The target is profilin.

Target sequence: MSWQAYTDNLLATNKVDRAVIYSRAGDAAWATSGGMALQPNEIAEIAQGFDNAAGLQSNGLHIQGQKFMLLRADDRSIYGRHDAEGVVCVRTKQTIIIAHYPPTVQAGEATKIVEQLADYLIGVQY

Starting binder sequence: QYYRAGGYEFETEAQREIYEQLARNYSPARVERAVREAERRRRELRRRLGGELPPEIIATRPFREVRDEMVFGEFPESEEEAAQ

This is the structural model for those sequences.
Amino acid sequence: MSWQAYTDNLLATNKVDRAVIYSRAGDAAWATSGGMALQPNEIAEIAQGFDNAAGLQSNGLHIQGQKFMLLRADDRSIYGRHDAEGVVCVRTKQTIIIAHYPPTVQAGEATKIVEQLADYLIGVQY
Amino acid sequence: QYYRAGGYEFETEAQREIYEQLARNYSPARVERAVREAERRRRELRRRLGGELPPEIIATRPFREVRDEMVFGEFPESEEEAAQ
């Protein structure tokens, strides 16, 4: 299955409305759906946050210019919130999956589908 | 091998880490309910997809999901609320 098919499948769930898959280092986007594209500083901020959350804790994270408050971060997952919408970032062996959910979606439903894709990719060594 | 915390034995280090995060941020009663629900979901997931998913995923995924519901305020405050 192509990387584009993974981002398209995320949107097909109707639990996220934008999604992008980056290389684990955050230096290249491998696929995007729904027009999700991060500026270099935005993806770098997130990619570093998996290893050291201090910057995200101080400044939040930024998606296409919008600031999201950091809800939690660890070596695998970073969750951000702005009003009732949010972002889910999950790191696998070779990728970072980033998805945005609109105010009409429960946050736990969005994290569930992104985390399950991450489990799958990890299981096939990505 | 087992990972221990708070009188529980967990199959994975990730489960123990999730428990410790919950124990730092929520009352003992809520944490006990969360662990009980995660274990219920783990048994159901194993029954449904045992043999198709790695044992580590079966053990850890339900804990991550319940933890996330707690973080988002989507986990019921009591057994009575959960039954509605």

All the structures and binding effects described here are computed predictions, not measurements.

## Variant 1: Arg61His

Problem: With the starting binder as our reference, the design to beat, is the binder edit Arg61His predicted to favour binding or disfavour it?

Solution: It is predicted to disfavour it strongly. Arg61, on the binder's third helix, rests against profilin's Gln116 and forms a salt bridge with its Asp119. The variant cannot be placed reliably on the target, perhaps because histidine is too short and too rarely charged to maintain that bridge.

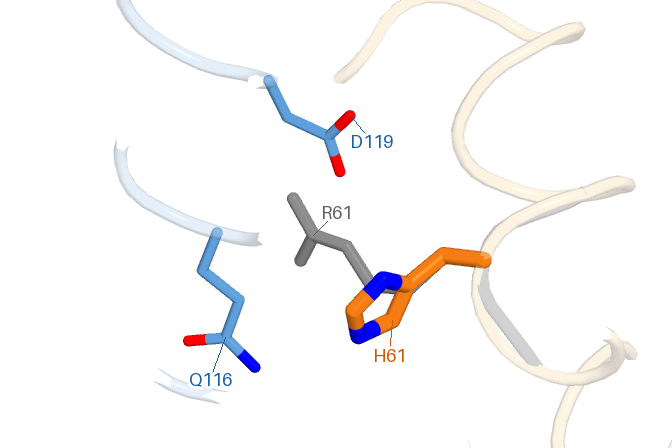
Arg61His overlaid on the reference pose, with the old side chain in gray, the new one in orange, and target residues Gln116 and Asp119 in blue. The close-ups each come from a single predicted structure, whose polar contacts are dashed; the text goes by what most predictions agree on, which may be fewer bonds.

## Variant 2: Arg64Glu and Phe72Ile

Problem: Is the version with Arg64Glu and Phe72Ile a better predicted binder than the reference?

Solution: No, it is a far poorer one, with no dependable bound pose. In the reference's third helix, Arg64 lies against target Arg76 and Glu115, while Phe72 nestles among target Leu71, Tyr79, Ala107, Gly108 and Thr111. Glutamate may repel Glu115, and isoleucine may underfill the ring's space, but their effects cannot be separated.

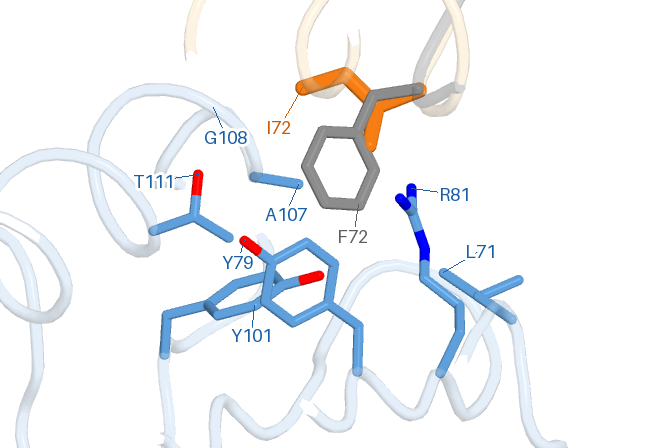
Phe72Ile overlaid on the reference pose, among target residues including Leu71, Tyr79 and Thr111.

## Variant 3: Asp68Met

Problem: What does Asp68Met do to the binder's predicted affinity?

Solution: It lowers it sharply. Asp68, also on the third helix, sits against profilin's Tyr79 and hydrogen-bonds to it. Methionine removes a negative charge near target Glu115, yet the binder's placement becomes uncertain. The polar contact is probably worth more than any relief from repulsion.

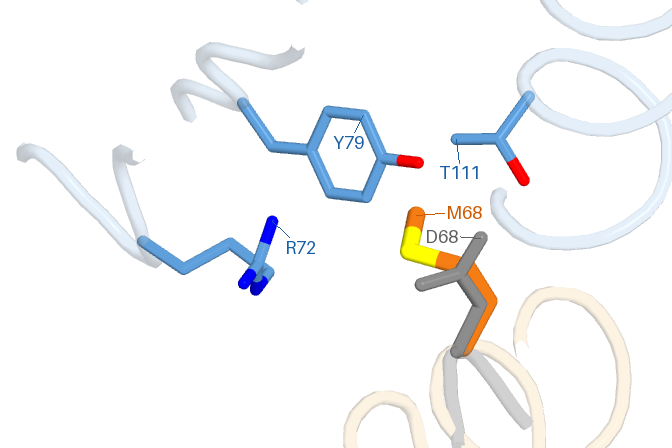
Asp68Met superimposed on the reference pose, with target Arg72, Tyr79 and Thr111.

## Variant 4: Ile57Asn

Problem: How does Ile57Asn fare against profilin, compared with the reference?

Solution: It is predicted to fare much worse. Ile57, on the binder's third helix, leans on target Asp119, and with asparagine no convincing complex emerges. A polar residue might seem a natural neighbour for aspartate, but the fit of isoleucine's branched side chain may matter more.

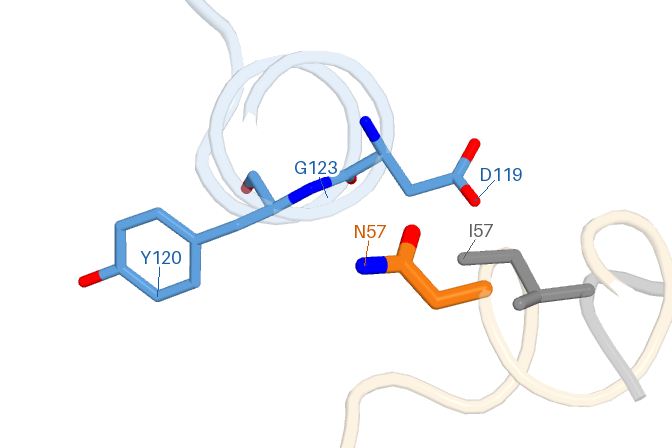
Ile57Asn with target Asp119, Tyr120 and Gly123.

## Variant 5: Arg67Ala

Problem: Would swapping the reference for the Arg67Ala variant improve predicted binding?

Solution: Yes, by a wide margin, and it becomes the reference. Arg67 on the third helix presses against profilin's Arg72, putting positive charges side by side. Alanine only grazes that residue, and binder Asp68 now forms a salt bridge with it.

Elsewhere, binder Gln21 loses its hydrogen bond to target Arg72, and binder Glu17 comes near the like-charged target Asp75. Trading repulsion for attraction at Arg72 appears to outweigh both.

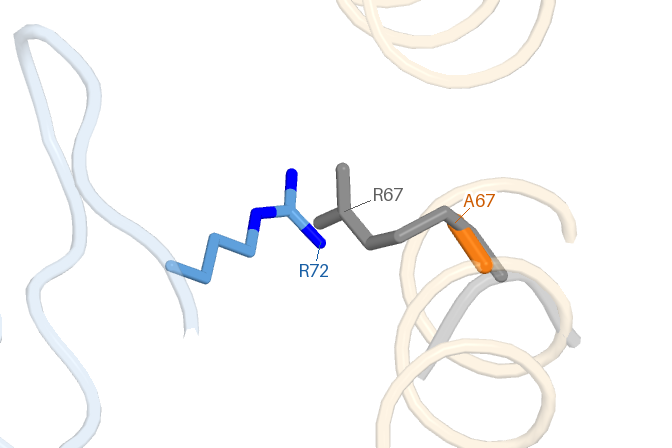
Arg67Ala beside target Arg72.

## Variant 6: Glu69Asp and Glu74Asp

Problem: Do Glu69Asp and Glu74Asp together favour binding or disfavour it?

Solution: They heavily disfavour it in the prediction. Binder Glu69, on the third helix, only brushes target Lys112, whereas Glu74, in the following loop, hydrogen-bonds to the backbone of target Ala107 and Gly108. Both edits keep the charge and shorten the side chain, leaving no trustworthy pose. Lost reach at position 74 is plausible, though neither edit is tested alone.

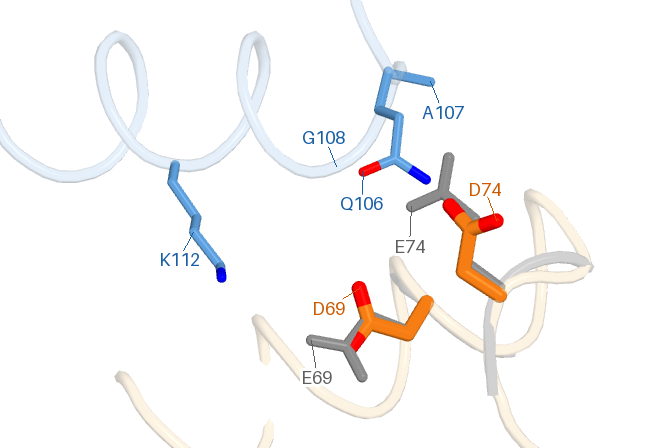
Glu74Asp and Glu69Asp overlaid on the reference pose, with target Gln106, Ala107, Gly108 and Lys112.

## Variant 7: Leu22Met and Val71Leu

Problem: Is the version with Leu22Met and Val71Leu expected to bind better than the reference?

Solution: Yes, it is the better predicted binder, and both edits join Arg67Ala in the reference. On the third helix, binder Val71 touches profilin's Leu71; the longer leucine lies against profilin's Arg72 and Tyr79 instead. Binder Asp68 gains a hydrogen bond to target Thr111, and binder Glu17 is no longer close to target Asp75.

Position 22, on the first helix, has no consistent target contact before or after. Improved packing at 71 is therefore a tempting explanation, but the gain belongs to the pair.

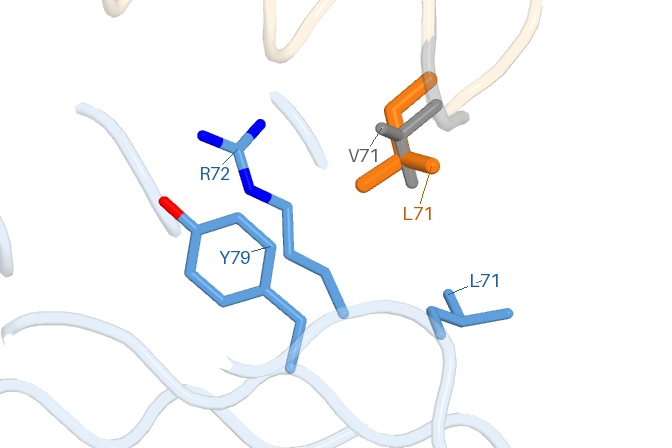
The binder's Val71Leu edit with target Leu71, Arg72 and Tyr79.

## Variant 8: Arg61His and Asp68Tyr

Problem: What do Arg61His and Asp68Tyr do to affinity?

Solution: Predicted affinity falls steeply, and the binder finds no reliable pose. The edits remove the side chains that form salt bridges with target Asp119 and Arg72. Arg61His is already damaging alone in the starting binder, so tyrosine's share is unclear, although its bulky ring seems ill suited to replacing Asp68's hydrogen bonds with target Tyr79 and Thr111.

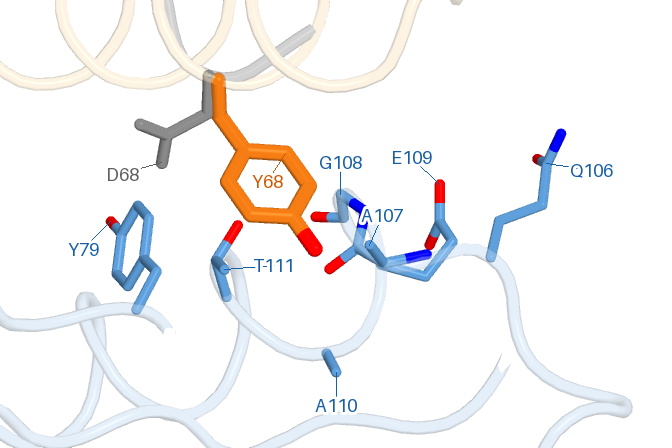
Asp68Tyr laid onto the reference pose, with target residues including Tyr79, Gly108 and Thr111.

## Variant 9: Ile57Trp

Problem: How does Ile57Trp fare compared with the reference?

Solution: Its computed binding is far worse. Isoleucine's contact with target Asp119 gives way to an uncertain placement of the whole binder. Since both polar asparagine and large, hydrophobic tryptophan do badly, this position seems to depend on shape as well as greasiness.

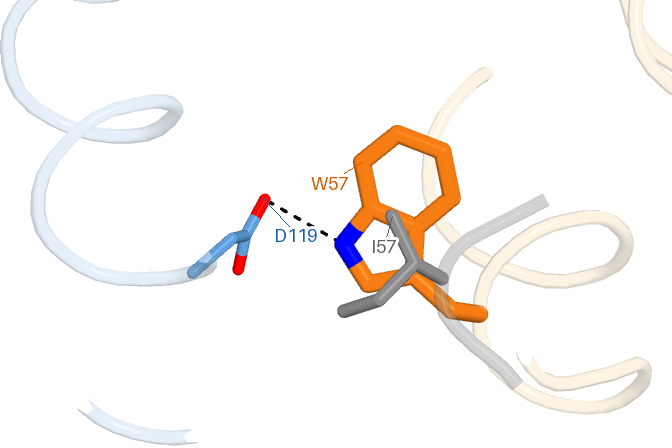
Ile57Trp next to target Asp119.

## Variant 10: Arg64Pro and Phe72Tyr

Problem: Would adopting Arg64Pro and Phe72Tyr improve our binder?

Solution: No, the prediction is a major setback. In the reference, Arg64 forms a salt bridge with target Glu115, and Phe72 occupies the patch around target Leu71 and Tyr79. Proline removes the charge and may distort the helix, while tyrosine adds a hydroxyl to accommodate. No credible pose emerges, and either edit could contribute.

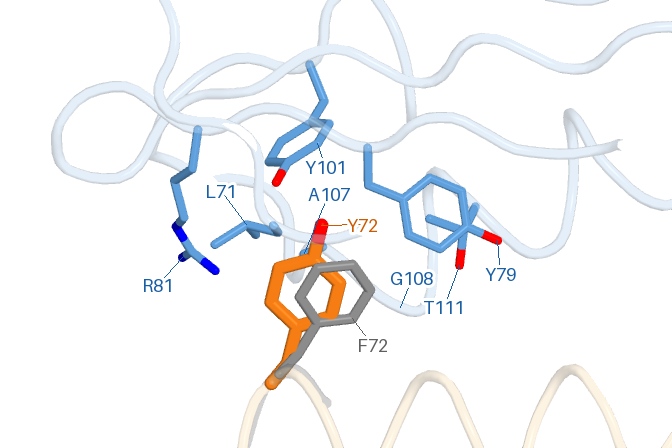
Phe72Tyr superimposed on the reference pose, with target residues including Leu71, Tyr79, Arg81 and Tyr101.

## Variant 11: Arg61Gln

Problem: Does Arg61Gln favour binding or disfavour it?

Solution: It strongly disfavours modelled binding. Glutamine still rests on target Gln116 and even hydrogen-bonds to target Asp119, but the salt bridge is gone. Together with the histidine result, this suggests that position 61 needs a positive charge with enough reach.

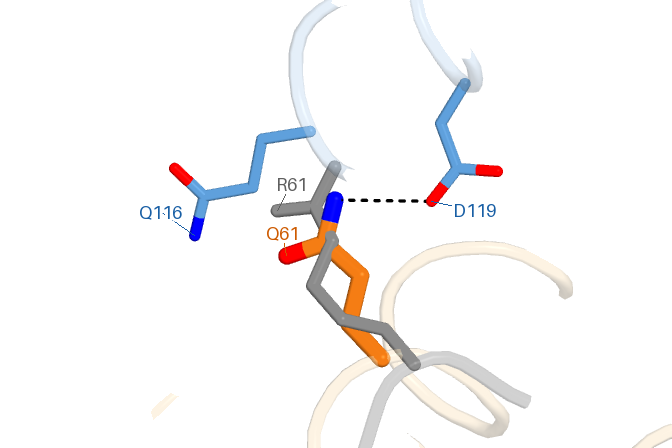
Arg61Gln with target Gln116 and Asp119.

## Variant 12: Phe72Tyr

Problem: Does Phe72Tyr on its own make a better binder than the reference?

Solution: No, it makes a poorer predicted binder. The ring keeps its contacts with target Leu71, Tyr79, Ala107 and Thr111 but loses Gly108. The hydroxyl may shift the ring or be costly to bury. The drop is smaller than in variant 10, implying that Arg64Pro adds harm there.

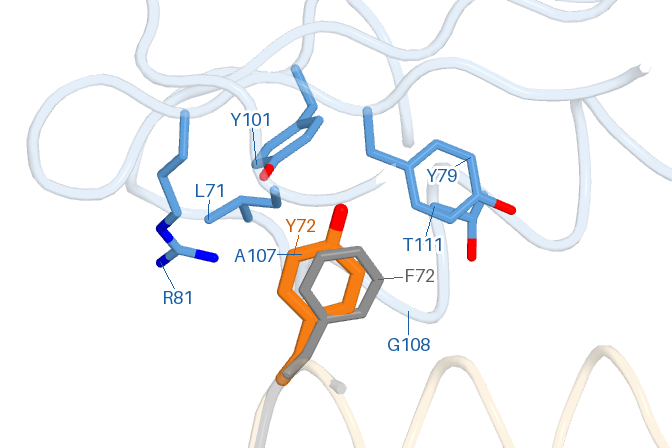
Phe72Tyr among target residues including Leu71, Tyr79, Ala107, Gly108 and Thr111.

## Variant 13: Phe72Trp and Glu74Gln

Problem: What do Phe72Trp and Glu74Gln do to the expected affinity?

Solution: They lower it greatly. Tryptophan touches the same target residues as phenylalanine, but Gln74 merely skims target Gln106 and Gly108, without glutamate's backbone hydrogen bonds. Binder Glu65 also loses contact with target Lys112, and Asp68 its hydrogen bond to target Thr111, although Arg61 gains packing against target Asp119.

The larger ring may nudge the helix, or a neutral amide may hold the backbone less well. This pairing cannot tell us which.

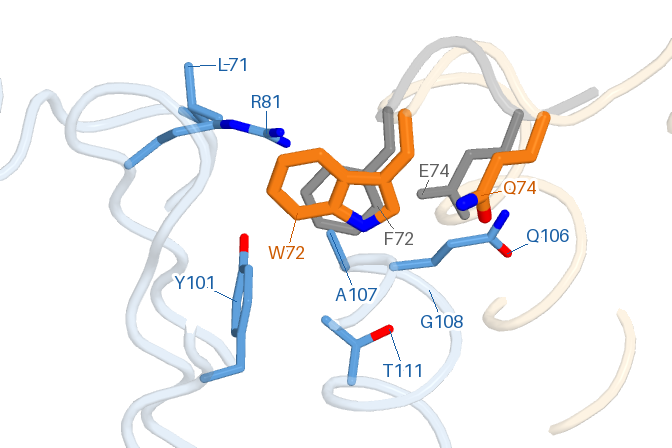
Phe72Trp and Glu74Gln with target residues including Leu71, Gln106, Ala107 and Gly108.

## Variant 14: Asp68Leu

Problem: How does Asp68Leu fare against profilin, relative to the reference?

Solution: It is predicted to fare far worse. The binder adopts a different pose, with the new leucine against target Leu71, Arg72 and Tyr79. Leucine can make neither aspartate's salt bridge nor its hydrogen bonds, and as with methionine, a hydrophobic side chain seems a poor substitute.

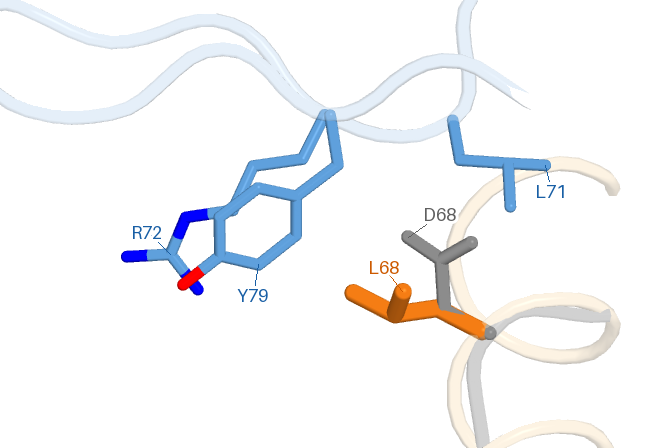
Asp68Leu with the old binder laid onto the new pose, beside target Leu71, Arg72 and Tyr79.

## Variant 15: Gln21Leu

Problem: Would replacing the reference with the Gln21Leu variant be an improvement?

Solution: No, it would be a large predicted setback. Gln21, on the binder's first helix, makes only glancing contact with target Arg72, while leucine settles against it. That looks like added packing, so the contacts do not explain the loss.

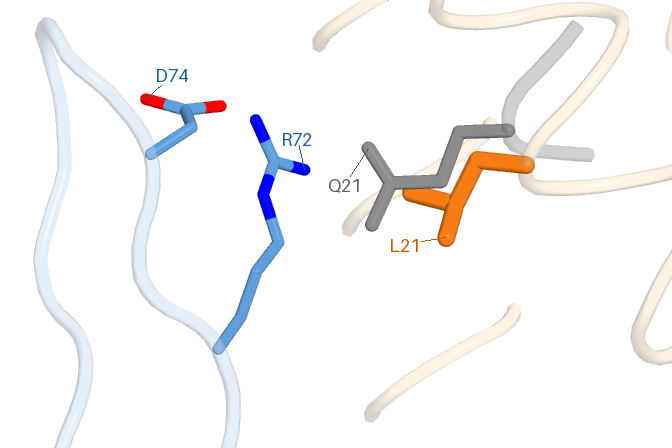
Gln21Leu with target Arg72 and Asp74.

## Variant 16: Arg64Met

Problem: Is Arg64Met expected to favour binding or disfavour it?

Solution: It is expected to disfavour it severely. Binder Arg64 lies against the like-charged target Arg76 but also pairs with target Glu115. Methionine offers a long side chain without the charge, and no well-defined complex results. The salt bridge probably outweighs the nearby repulsion.

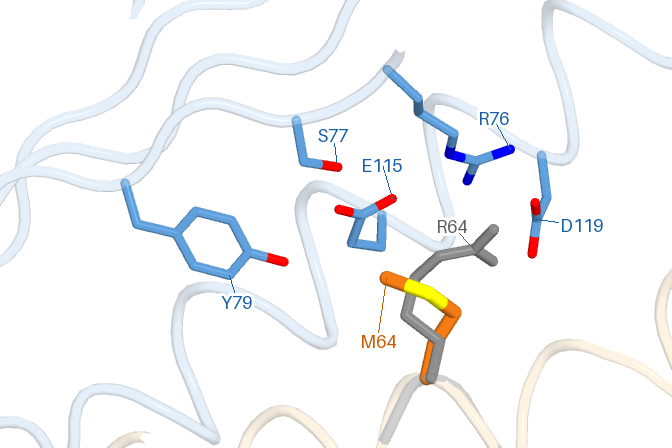
Arg64Met overlaid on the reference pose, with target residues including Arg76 and Glu115.

## Variant 17: Gln21Glu

Problem: Is the Gln21Glu version a better predicted binder than the reference?

Solution: No, it is a poorer one. Glutamate could in principle pair with target Arg72, but like glutamine it hardly reaches that residue. The contacts offer no clear reason for the decline.

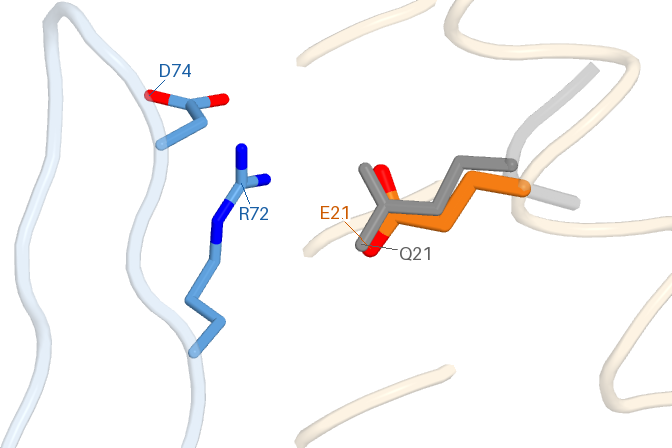
Gln21Glu with target Arg72 and Asp74.

## Variant 18: Arg64Gly and Leu71Phe

Problem: What do the binder edits Arg64Gly and Leu71Phe do to affinity?

Solution: They cut predicted affinity sharply, leaving the pose unresolved. Glycine gives up the salt bridge to target Glu115 and may loosen the helix. Phenylalanine may crowd the spot where leucine meets target Arg72 and Tyr79, but since replacing Arg64 is costly even alone, the ring's own effect remains unknown.

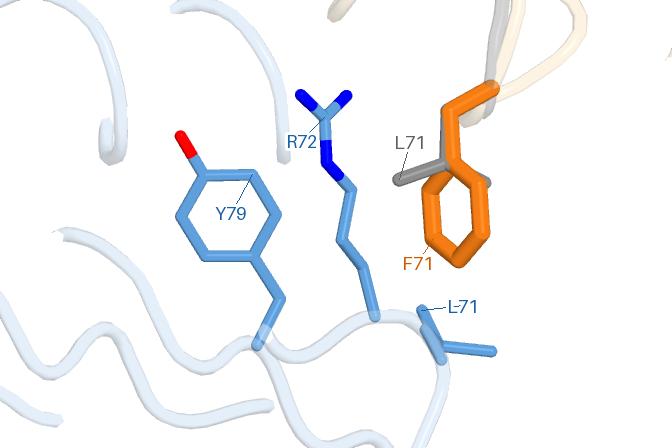
The binder's Leu71Phe edit overlaid on the reference pose, with target Leu71, Arg72 and Tyr79.

## The final design

The best design overall is variant 7, which carries Leu22Met, Arg67Ala and Val71Leu and is predicted to bind far better than the starting binder.

Final binder sequence: QYYRAGGYEFETEAQREIYEQMARNYSPARVERAVREAERRRRELRRRLGGELPPEIIATRPFREVADEMLFGEFPESEEEAAQ

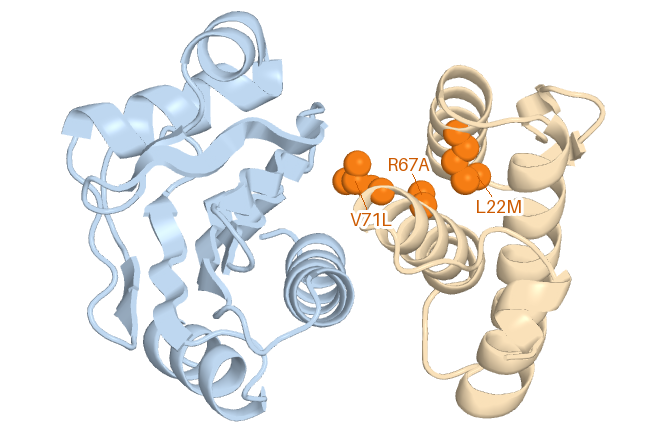
The whole final complex, with profilin in pale blue, the binder in pale orange, and the side chains that differ from the start as orange spheres.

## What profilin wants from a binder

The predictions favour an interface carried by the binder's third helix and the loop after it, with charges matched to the target. Arginines at 61 and 64 pair with profilin's Asp119 and Glu115. Aspartate at 68 pairs with profilin's Arg72 and hydrogen-bonds to its Tyr79 and Thr111. Neutral replacements do badly at all three positions, even where they remove a like-charge neighbour. At 67, which faces target Arg72, small, neutral alanine is much preferred to arginine.

For packing, the predictions favour isoleucine at 57 and phenylalanine at 72, whose plain ring suits the patch around target Leu71 and Tyr79 better than tyrosine's. Leucine at binder position 71 is favoured together with methionine at 22. Glutamate at 74 reaches the backbone of target Ala107 and Gly108 and seems worth keeping, though it is only ever changed alongside another edit. Glutamine at 21 beats both alternatives tried, for unclear reasons.

The predictions argue against placing a positive charge beside target Arg72, giving up the salt bridges, or adding bulk at binder positions 57 and 72.